Q: The target is a Rap1a/Tai family immunity protein from Rhizobium.

Target sequence: MKWLGLLVLTSLFPATACAFTGAELIQADKSFATGYVFGVVEYQTGVLDNDDPDFMKVRNCVINARMTAGTFYDVSVQYFRTHPKALTEPAFGGIIKAMKDMCQ

Starting antibody Fv: VH: EVQLVQSGAEVKKPGESLKISCKGSGYTSKVVYIGWVRQMPGKGLEWMGIILINYNIIRYSPSFQGQVTISADKSITTAYLQWSSLKASDTAMYYCARLSYDDKEDFLHWGQGTLVTVSS VL: DIVMTQTPLSSPVTLGQPASISCRSSQSLVFYLGRQRLYWLQQRPGQPPRLLIYEASNRASGVPDRFSGSGAGTDFTLKISRVEAEDVGVYYCMQGYDDSHTFGGGTKVEIK

In silico complex, binder last:
Amino acid sequence: MKWLGLLVLTSLFPATACAFTGAELIQADKSFATGYVFGVVEYQTGVLDNDDPDFMKVRNCVINARMTAGTFYDVSVQYFRTHPKALTEPAFGGIIKAMKDMCQ
Amino acid sequence: EVQLVQSGAEVKKPGESLKISCKGSGYTSKVVYIGWVRQMPGKGLEWMGIILINYNIIRYSPSFQGQVTISADKSITTAYLQWSSLKASDTAMYYCARLSYDDKEDFLHWGQGTLVTVSS
Amino acid sequence: DIVMTQTPLSSPVTLGQPASISCRSSQSLVFYLGRQRLYWLQQRPGQPPRLLIYEASNRASGVPDRFSGSGAGTDFTLKISRVEAEDVGVYYCMQGYDDSHTFGGGTKVEIK
């Protein structure tokens, strides 16, 4: 009984507490945050496979952009500054939206 | 077709201000970098800094940080290089270069250069 | 800063003979997806620089096939298989790995 109740509580809490937000990204140590942004970009362009034509357009644009990790970071930060709703959402989602905005 | 046209040669005295321009045409992408390169007489190329025009994101080389101002006016697709107070050591040829990340274009296009002469 | 070291400083060459220019970076220029952030430029006398090779080995538009680039990581080579009179000038390597975009010191190719 007590062990089952604890399992239900831990499942609920870990799911809600794990989101790294856009606000946390822009406040984080710049070296760490730059690495995080580059990790999301690498995942979007090299690891994550998706057949959606709109996704593939953004992927190809980002691959061909040939930007440095620092520039990917600055583009993402500027997106968060101009889209306040992204600050309360998961950071990786905002980074992906920043790439979509850049590649329109 | 991408083209870069720079402003004309300048003859200045130490202490004067100067703003030179690089106007591009044929831009179709939000990813448009303009870089500035110095070539002192008889010397090699030196990267001064770069601007991502549509985002107004500017990155200076460390040796040029605080020495010049890079800016742009995206409405006329023009980048600028600016000195608040010229020195004789600023005498050089200045090139702008466009870095293109569109696979339908060459990576790098160059302006014709602007000769800046600073002498007392 | 990433330091780019070019050798030789001067390469006098007989017309029709090969030339080879070496460029070494102080750190690896391999970026994500294996891309080599190394570029070769040609500057003919009195002219602006011109892109020859991008990403270590790809010829830019209009560049003759006698120009080839090779290398990976920290060591790169530009070769001209048969030097022509129009190839006289200074050749630069440039790194595009970070935003400092440092150049090598240049190699002057001239006809002897």

A: All the structures and effects on binding that follow are computed predictions, not measurements.

Q: With each chain numbered sequentially, H: and L: marking the antibody's heavy and light chains and target residues unprefixed, what does tyrosine in place of H:Leu52 do?

A: This CDR-H2 mutation is expected to reduce affinity, so the start remains the working design. A larger aromatic side chain replaces an aliphatic one, but neither version can be placed reliably on the target, which leaves the cause open.

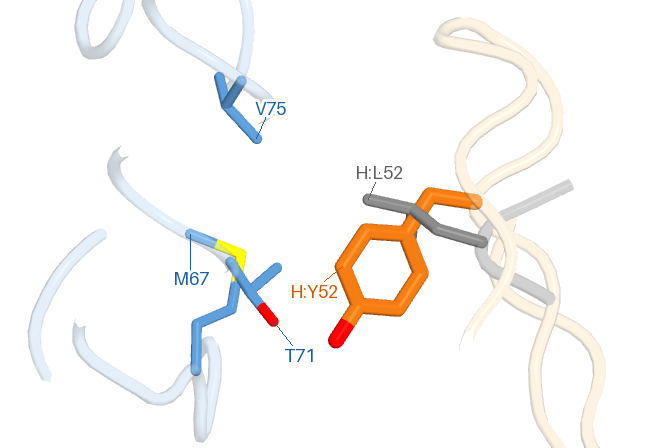
Tyrosine (orange) in place of H:Leu52 (gray), with target residues Met67, Thr71 and Val75 in blue. These views use one predicted model apiece and draw its polar contacts as dashes; only those that persist from model to model count as bonds in the text.

Q: And aspartate in place of H:Arg59, in the same loop?

A: Predicted affinity falls, and arginine stays. The mutation shortens the side chain and reverses its charge. With the binding geometry uncertain before and after, no particular contact can be blamed.

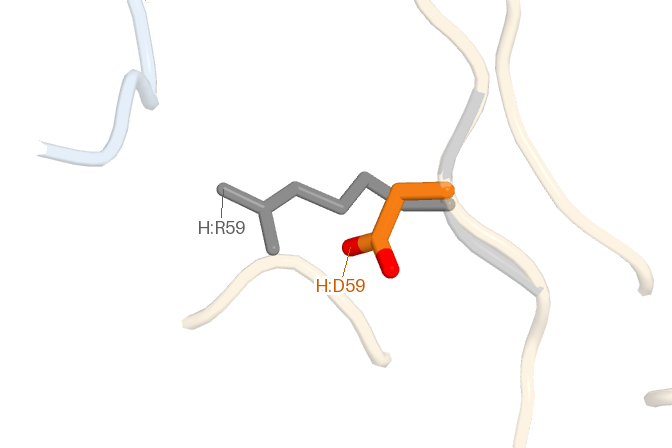
Aspartate in place of H:Arg59, with the old binder laid onto the new pose and no target residue close enough to draw.

Q: What about glutamine in place of L:Leu33, in CDR-L1?

A: That is expected to reduce affinity too, so leucine is kept. A polar amide replaces a hydrophobic group, but there is no dependable picture of what either touches.

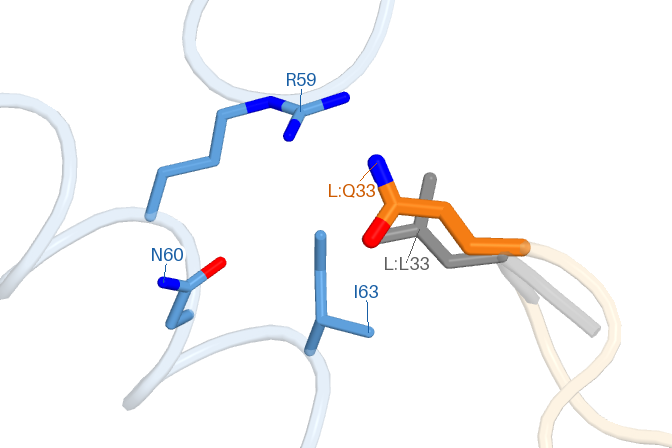
Glutamine in place of L:Leu33, with target Arg59, Asn60 and Ile63 and the old binder laid onto the new pose.

Q: How does tryptophan in place of H:Tyr101 fare in CDR-H3?

A: Predicted affinity falls, and the variant is set aside. The antibody's placement remains unresolved with the larger ring, so contacts offer no explanation.

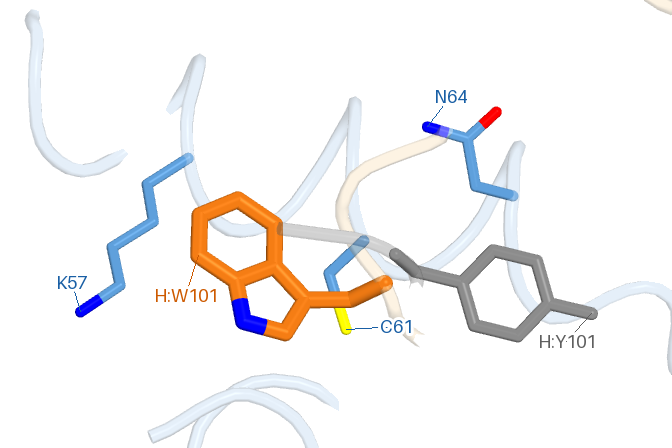
Tryptophan in place of H:Tyr101, with target Lys57, Cys61 and Asn64 and the old binder overlaid on the new pose.

Q: And leucine in place of H:Lys30, in CDR-H1?

A: The mutation is expected to reduce affinity and is not kept. It trades a flexible, positive side chain for a hydrophobic one, again without a trustworthy complex to interpret.

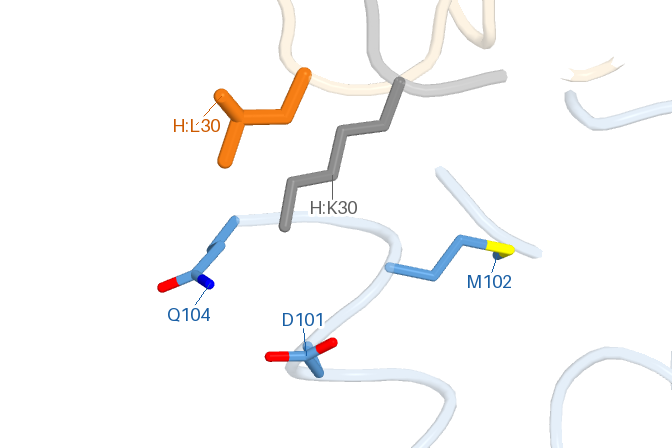
Leucine in place of H:Lys30, with target Asp101, Met102 and Gln104.

Q: What happens with leucine in place of H:Tyr33, also in CDR-H1?

A: Predicted affinity rises sharply, and this variant becomes the working design. With tyrosine the antibody has no well-defined position on the target; with leucine it has one, and the new side chain rests against Met67. Leucine suits methionine's flexible, nonpolar surface. The bulkier tyrosine may not fit here, although that is an inference, since its own contacts are unknown.

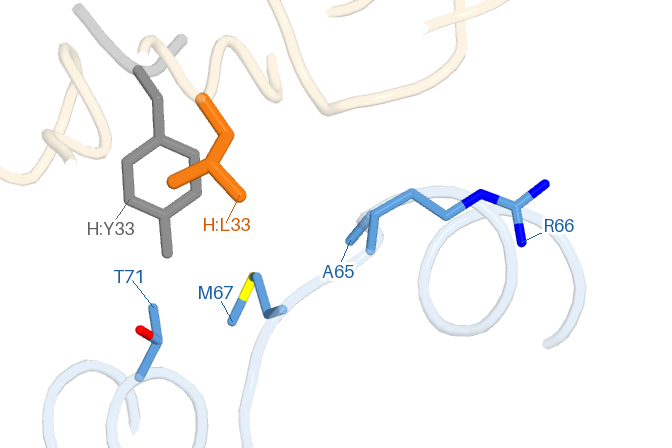
Leucine in place of H:Tyr33, with target Ala65, Arg66, Met67 and Thr71.

Q: On that background, what does glutamine in place of H:Arg59 do?

A: It is expected to reduce affinity greatly, so arginine stays. In the working design, H:Arg59 lies against Gly70 and Thr71 on a target helix and forms a salt bridge with Asp74. Glutamine is shorter and neutral, and with it the whole binding arrangement becomes uncertain. This suggests that arginine's reach and charge help anchor the antibody.

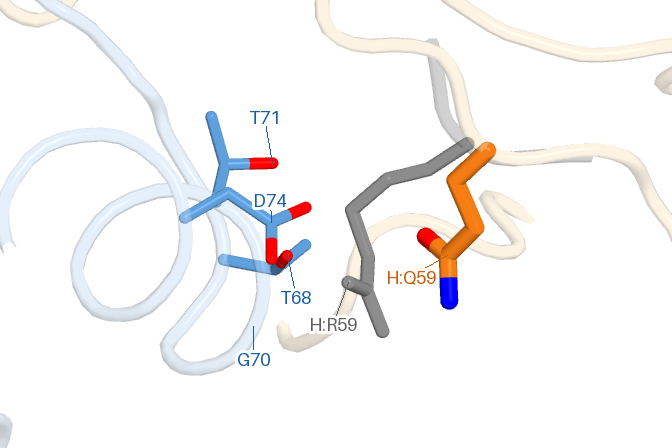
Glutamine in place of H:Arg59, with the variant laid onto the earlier pose beside target Thr68, Gly70, Thr71 and Asp74.

Q: What about leucine in place of L:Tyr32, in CDR-L1?

A: Predicted affinity rises, and the mutation joins the working design. Tyrosine sits against Phe38, Val41, Glu42, Ile63 and Phe72 and hydrogen-bonds to the backbone of Val62. Leucine gives up that bond and the Ile63 contact but keeps the rest.

Nearby, L:Phe31 now meets Phe72 and L:Arg35 hydrogen-bonds to Asn64, while H:Ser100 loses contact with Ala65. A smaller nonpolar side chain may let the loop settle better against this largely hydrophobic patch.

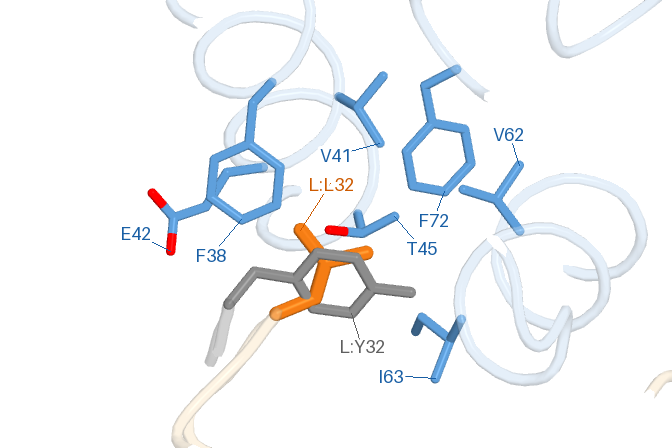
Leucine in place of L:Tyr32, with target Phe38, Val41, Glu42, Thr45, Val62, Ile63 and Phe72.

Q: And isoleucine in place of H:Leu33?

A: Predicted affinity is about the same, so leucine remains. Isoleucine branches closer to the backbone and only grazes Ala65, Arg66 and Met67, where leucine nestles against Met67. H:Tyr55 also loses its hydrogen bond to the Met102 backbone, and L:Leu33 leaves Thr45. In return, H:Lys30 gains a salt bridge with Asp101 and H:Leu52 meets Thr71, so gains and losses may cancel.

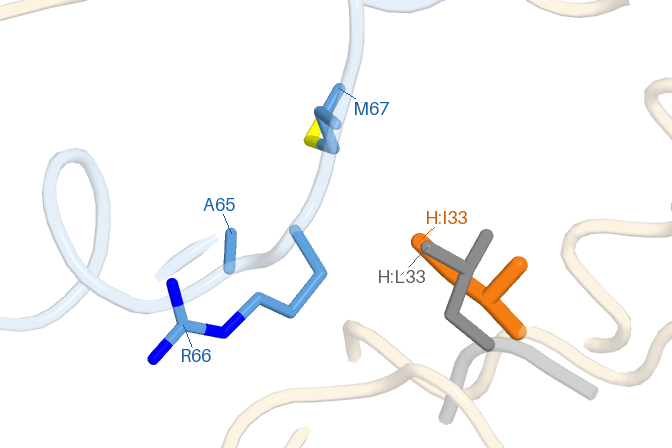
Isoleucine in place of H:Leu33, with target Ala65, Arg66 and Met67.

Q: What does threonine in place of H:Asp103 do in CDR-H3?

A: It leaves predicted affinity essentially unchanged and is not adopted. Neither side chain keeps a lasting contact with the target, which may explain why removing the charge matters little. A new hydrogen bond from H:Lys30 to the backbone of target Asp101 brings no evident benefit.

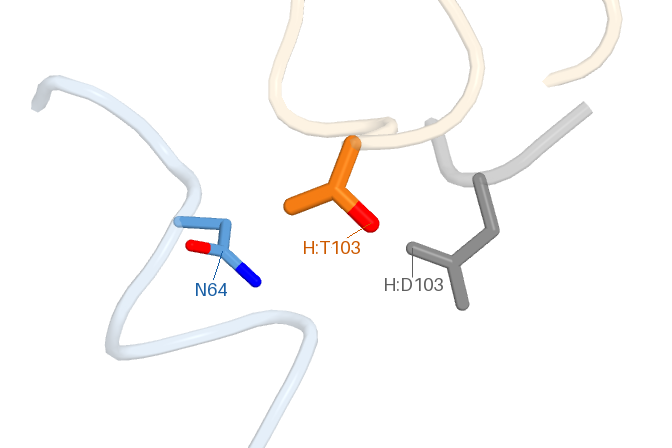
Threonine in place of H:Asp103, with target Asn64 and the old binder laid onto the new pose.

Q: How about glutamate in place of L:Tyr54, in the framework?

A: Predicted affinity holds about level, and tyrosine stays. Tyrosine only brushes Arg66, whereas glutamate forms a salt bridge with it. The cost of drawing charged groups out of water may offset their attraction, but the contacts alone do not explain the lack of gain.

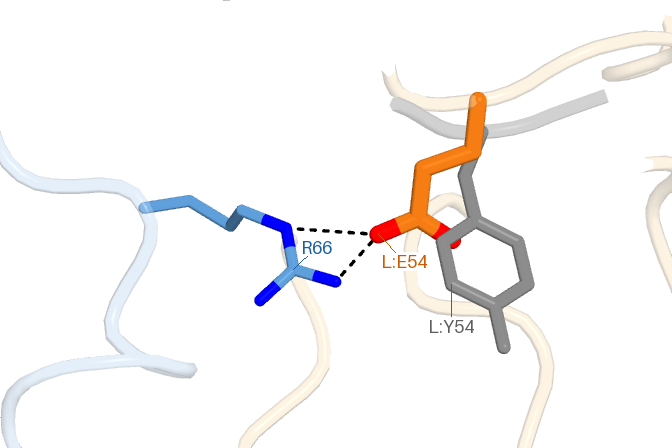
Glutamate in place of L:Tyr54, with target Arg66.

Q: And valine in place of L:Tyr39, in CDR-L1?

A: No clear change in affinity is expected, so the working design stands. Tyrosine's contact with Arg66 is marginal, and the smaller valine has no consistent partner, so there seems little to lose. The variant also brings like charges together, H:Arg59 near target Lys30 and L:Arg37 near Arg66, without an apparent net penalty.

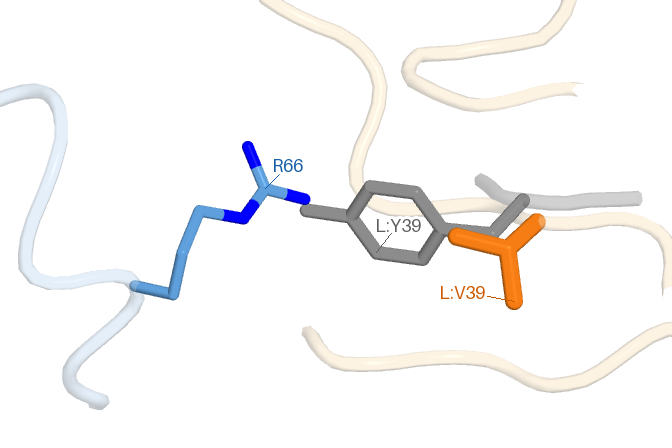
Valine in place of L:Tyr39, with target Arg66.

Q: What comes of glycine in place of H:Tyr101?

A: This mutation is expected to enhance affinity and is carried forward. Tyrosine leans against Asn64, whereas glycine hydrogen-bonds to it, backbone to backbone. H:Asp103 also gains a hydrogen bond to Asn64 as L:Arg35 loses its own. H:Ser100 regains Ala65, and the backbone of L:Leu33 bonds to Glu42.

Glycine's small size and flexibility plausibly let CDR-H3 approach more closely. That would fit the predicted loss with bulky tryptophan, though that variant has a different background.

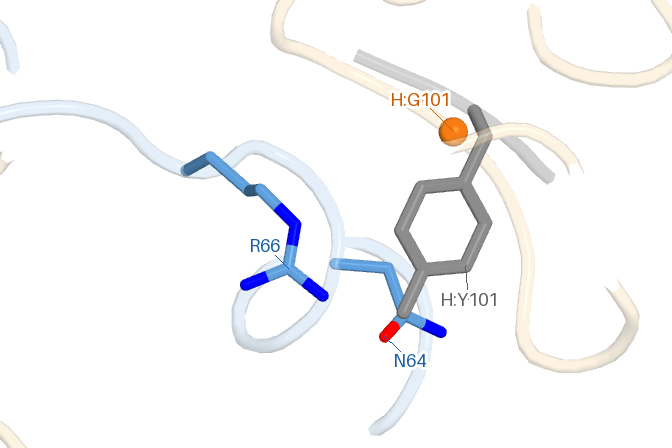
Glycine in place of H:Tyr101, with target Asn64 and Arg66.

Q: What about proline in place of H:Arg59?

A: Predicted affinity falls steeply, and arginine is retained. Despite lying near the positive target Lys30, arginine fits along Gly70 and Thr71, hydrogen-bonds to the Gly70 backbone and pairs with Asp74. Proline manages only a faint touch on Thr71. Hydrogen bonds from H:Lys30 to the Gln104 backbone and from H:Tyr55 to Asp101 disappear as well. Aspartate, glutamine and proline all lack arginine's long, positive side chain, a likely common cause of their losses.

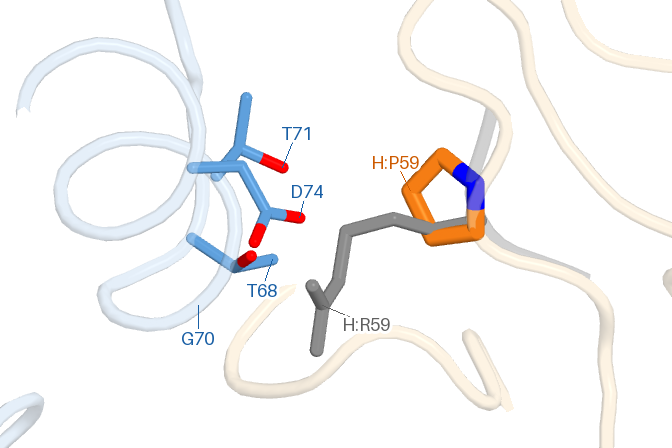
Proline in place of H:Arg59, with target Thr68, Gly70, Thr71 and Asp74.

Q: And phenylalanine in place of H:Ile57, in CDR-H2?

A: It is expected to reduce affinity, so isoleucine stays. Both side chains lie against Asp74 and Val75, and phenylalanine also reaches Gln78. However, neighbouring H:Tyr55 loses its hydrogen bonds to Gln78, Asp101 and the Met102 backbone. The ring seems to gain its extra contact by displacing a more useful neighbour.

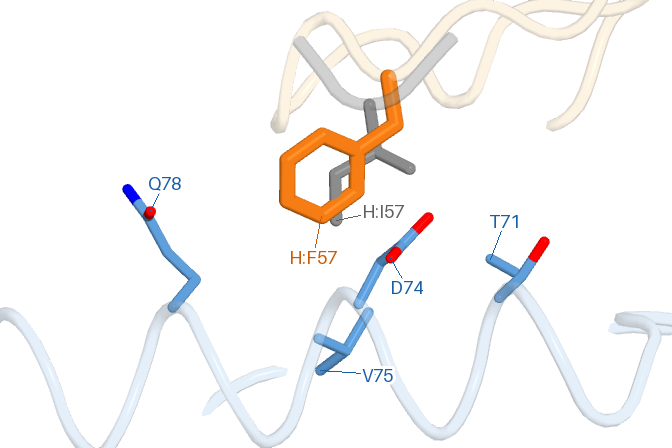
Phenylalanine in place of H:Ile57, with target Thr71, Asp74, Val75 and Gln78.

Q: What does asparagine in place of H:Asp103 do?

A: Predicted affinity hardly moves, and aspartate is kept. Aspartate now hydrogen-bonds to Asn64, which the similarly shaped but neutral asparagine merely skims. Meanwhile H:Leu99 comes against Arg66 and the backbone of H:Lys104 bonds to that residue, perhaps compensating.

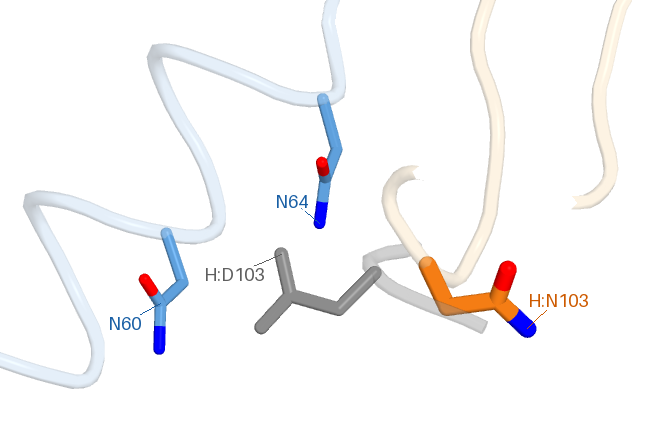
Asparagine in place of H:Asp103, with target Asn60 and Asn64.

Q: How does leucine in place of L:Val30 fare in CDR-L1?

A: Affinity is expected to stay much the same, and valine remains. Neither residue engages the target consistently, so the extra hydrophobic bulk probably has nothing to act on.

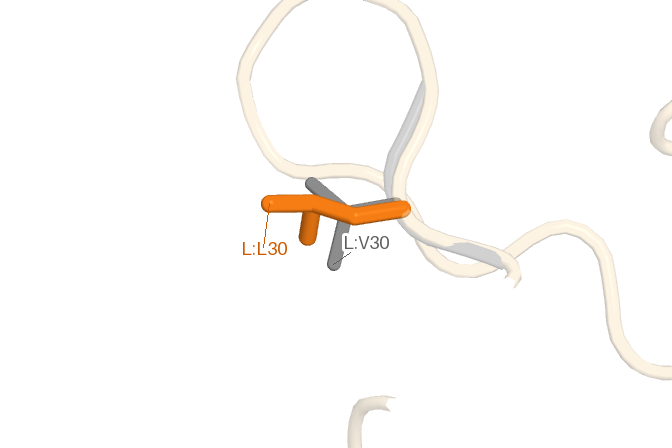
Leucine in place of L:Val30, with no target residue near enough to draw.

Q: Which design ranks highest overall?

A: The one with leucine in place of H:Tyr33, leucine in place of L:Tyr32 and glycine in place of H:Tyr101. Its predicted affinity is far above that of the start, and its interface is modelled with confidence.

Final sequence: VH: EVQLVQSGAEVKKPGESLKISCKGSGYTSKVVLIGWVRQMPGKGLEWMGIILINYNIIRYSPSFQGQVTISADKSITTAYLQWSSLKASDTAMYYCARLSGDDKEDFLHWGQGTLVTVSS VL: DIVMTQTPLSSPVTLGQPASISCRSSQSLVFLLGRQRLYWLQQRPGQPPRLLIYEASNRASGVPDRFSGSGAGTDFTLKISRVEAEDVGVYYCMQGYDDSHTFGGGTKVEIK

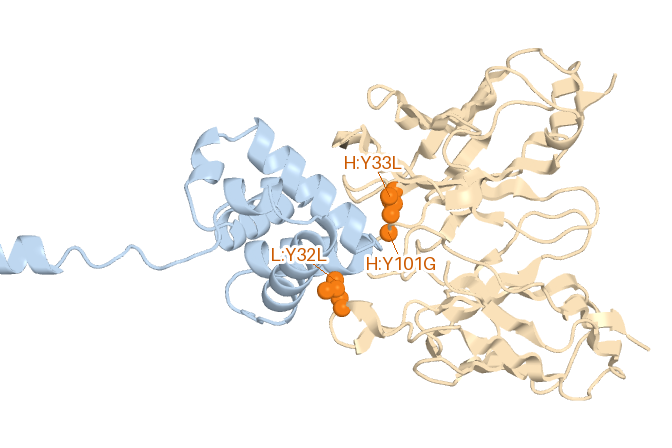
The whole final complex, with the target pale blue, the antibody pale orange and the side chains that differ from the start as orange spheres.

Q: What does this target want from a binder?

A: The predictions favor a long, positive side chain at H:Arg59, lying along Gly70 and Thr71 and pairing with Asp74. Beside it, they favor the compact H:Ile57 on Asp74 and Val75, apparently leaving H:Tyr55 room to hydrogen-bond with Gln78, Asp101 and Met102.

On the nonpolar surfaces they prefer medium-sized aliphatic side chains to tyrosine: H:Leu33 at Met67, where isoleucine does about as well, and L:Leu32 against Phe38, Val41 and Phe72, flanked by L:Phe31 and L:Leu33. At Asn64 they favor the backbone approach of H:Gly101. L:Glu55 pairing with Arg66 and L:Asp99 bonding to Thr68 also belong to the modelled interface, though no variant tests them.

They argue against replacing H:Arg59, or putting aromatic rings in place of H:Leu33, H:Ile57, H:Gly101 or L:Leu32. A further salt bridge to Arg66, or added bulk away from the target, brings no predicted gain. A new contact has to be weighed against what its neighbours lose.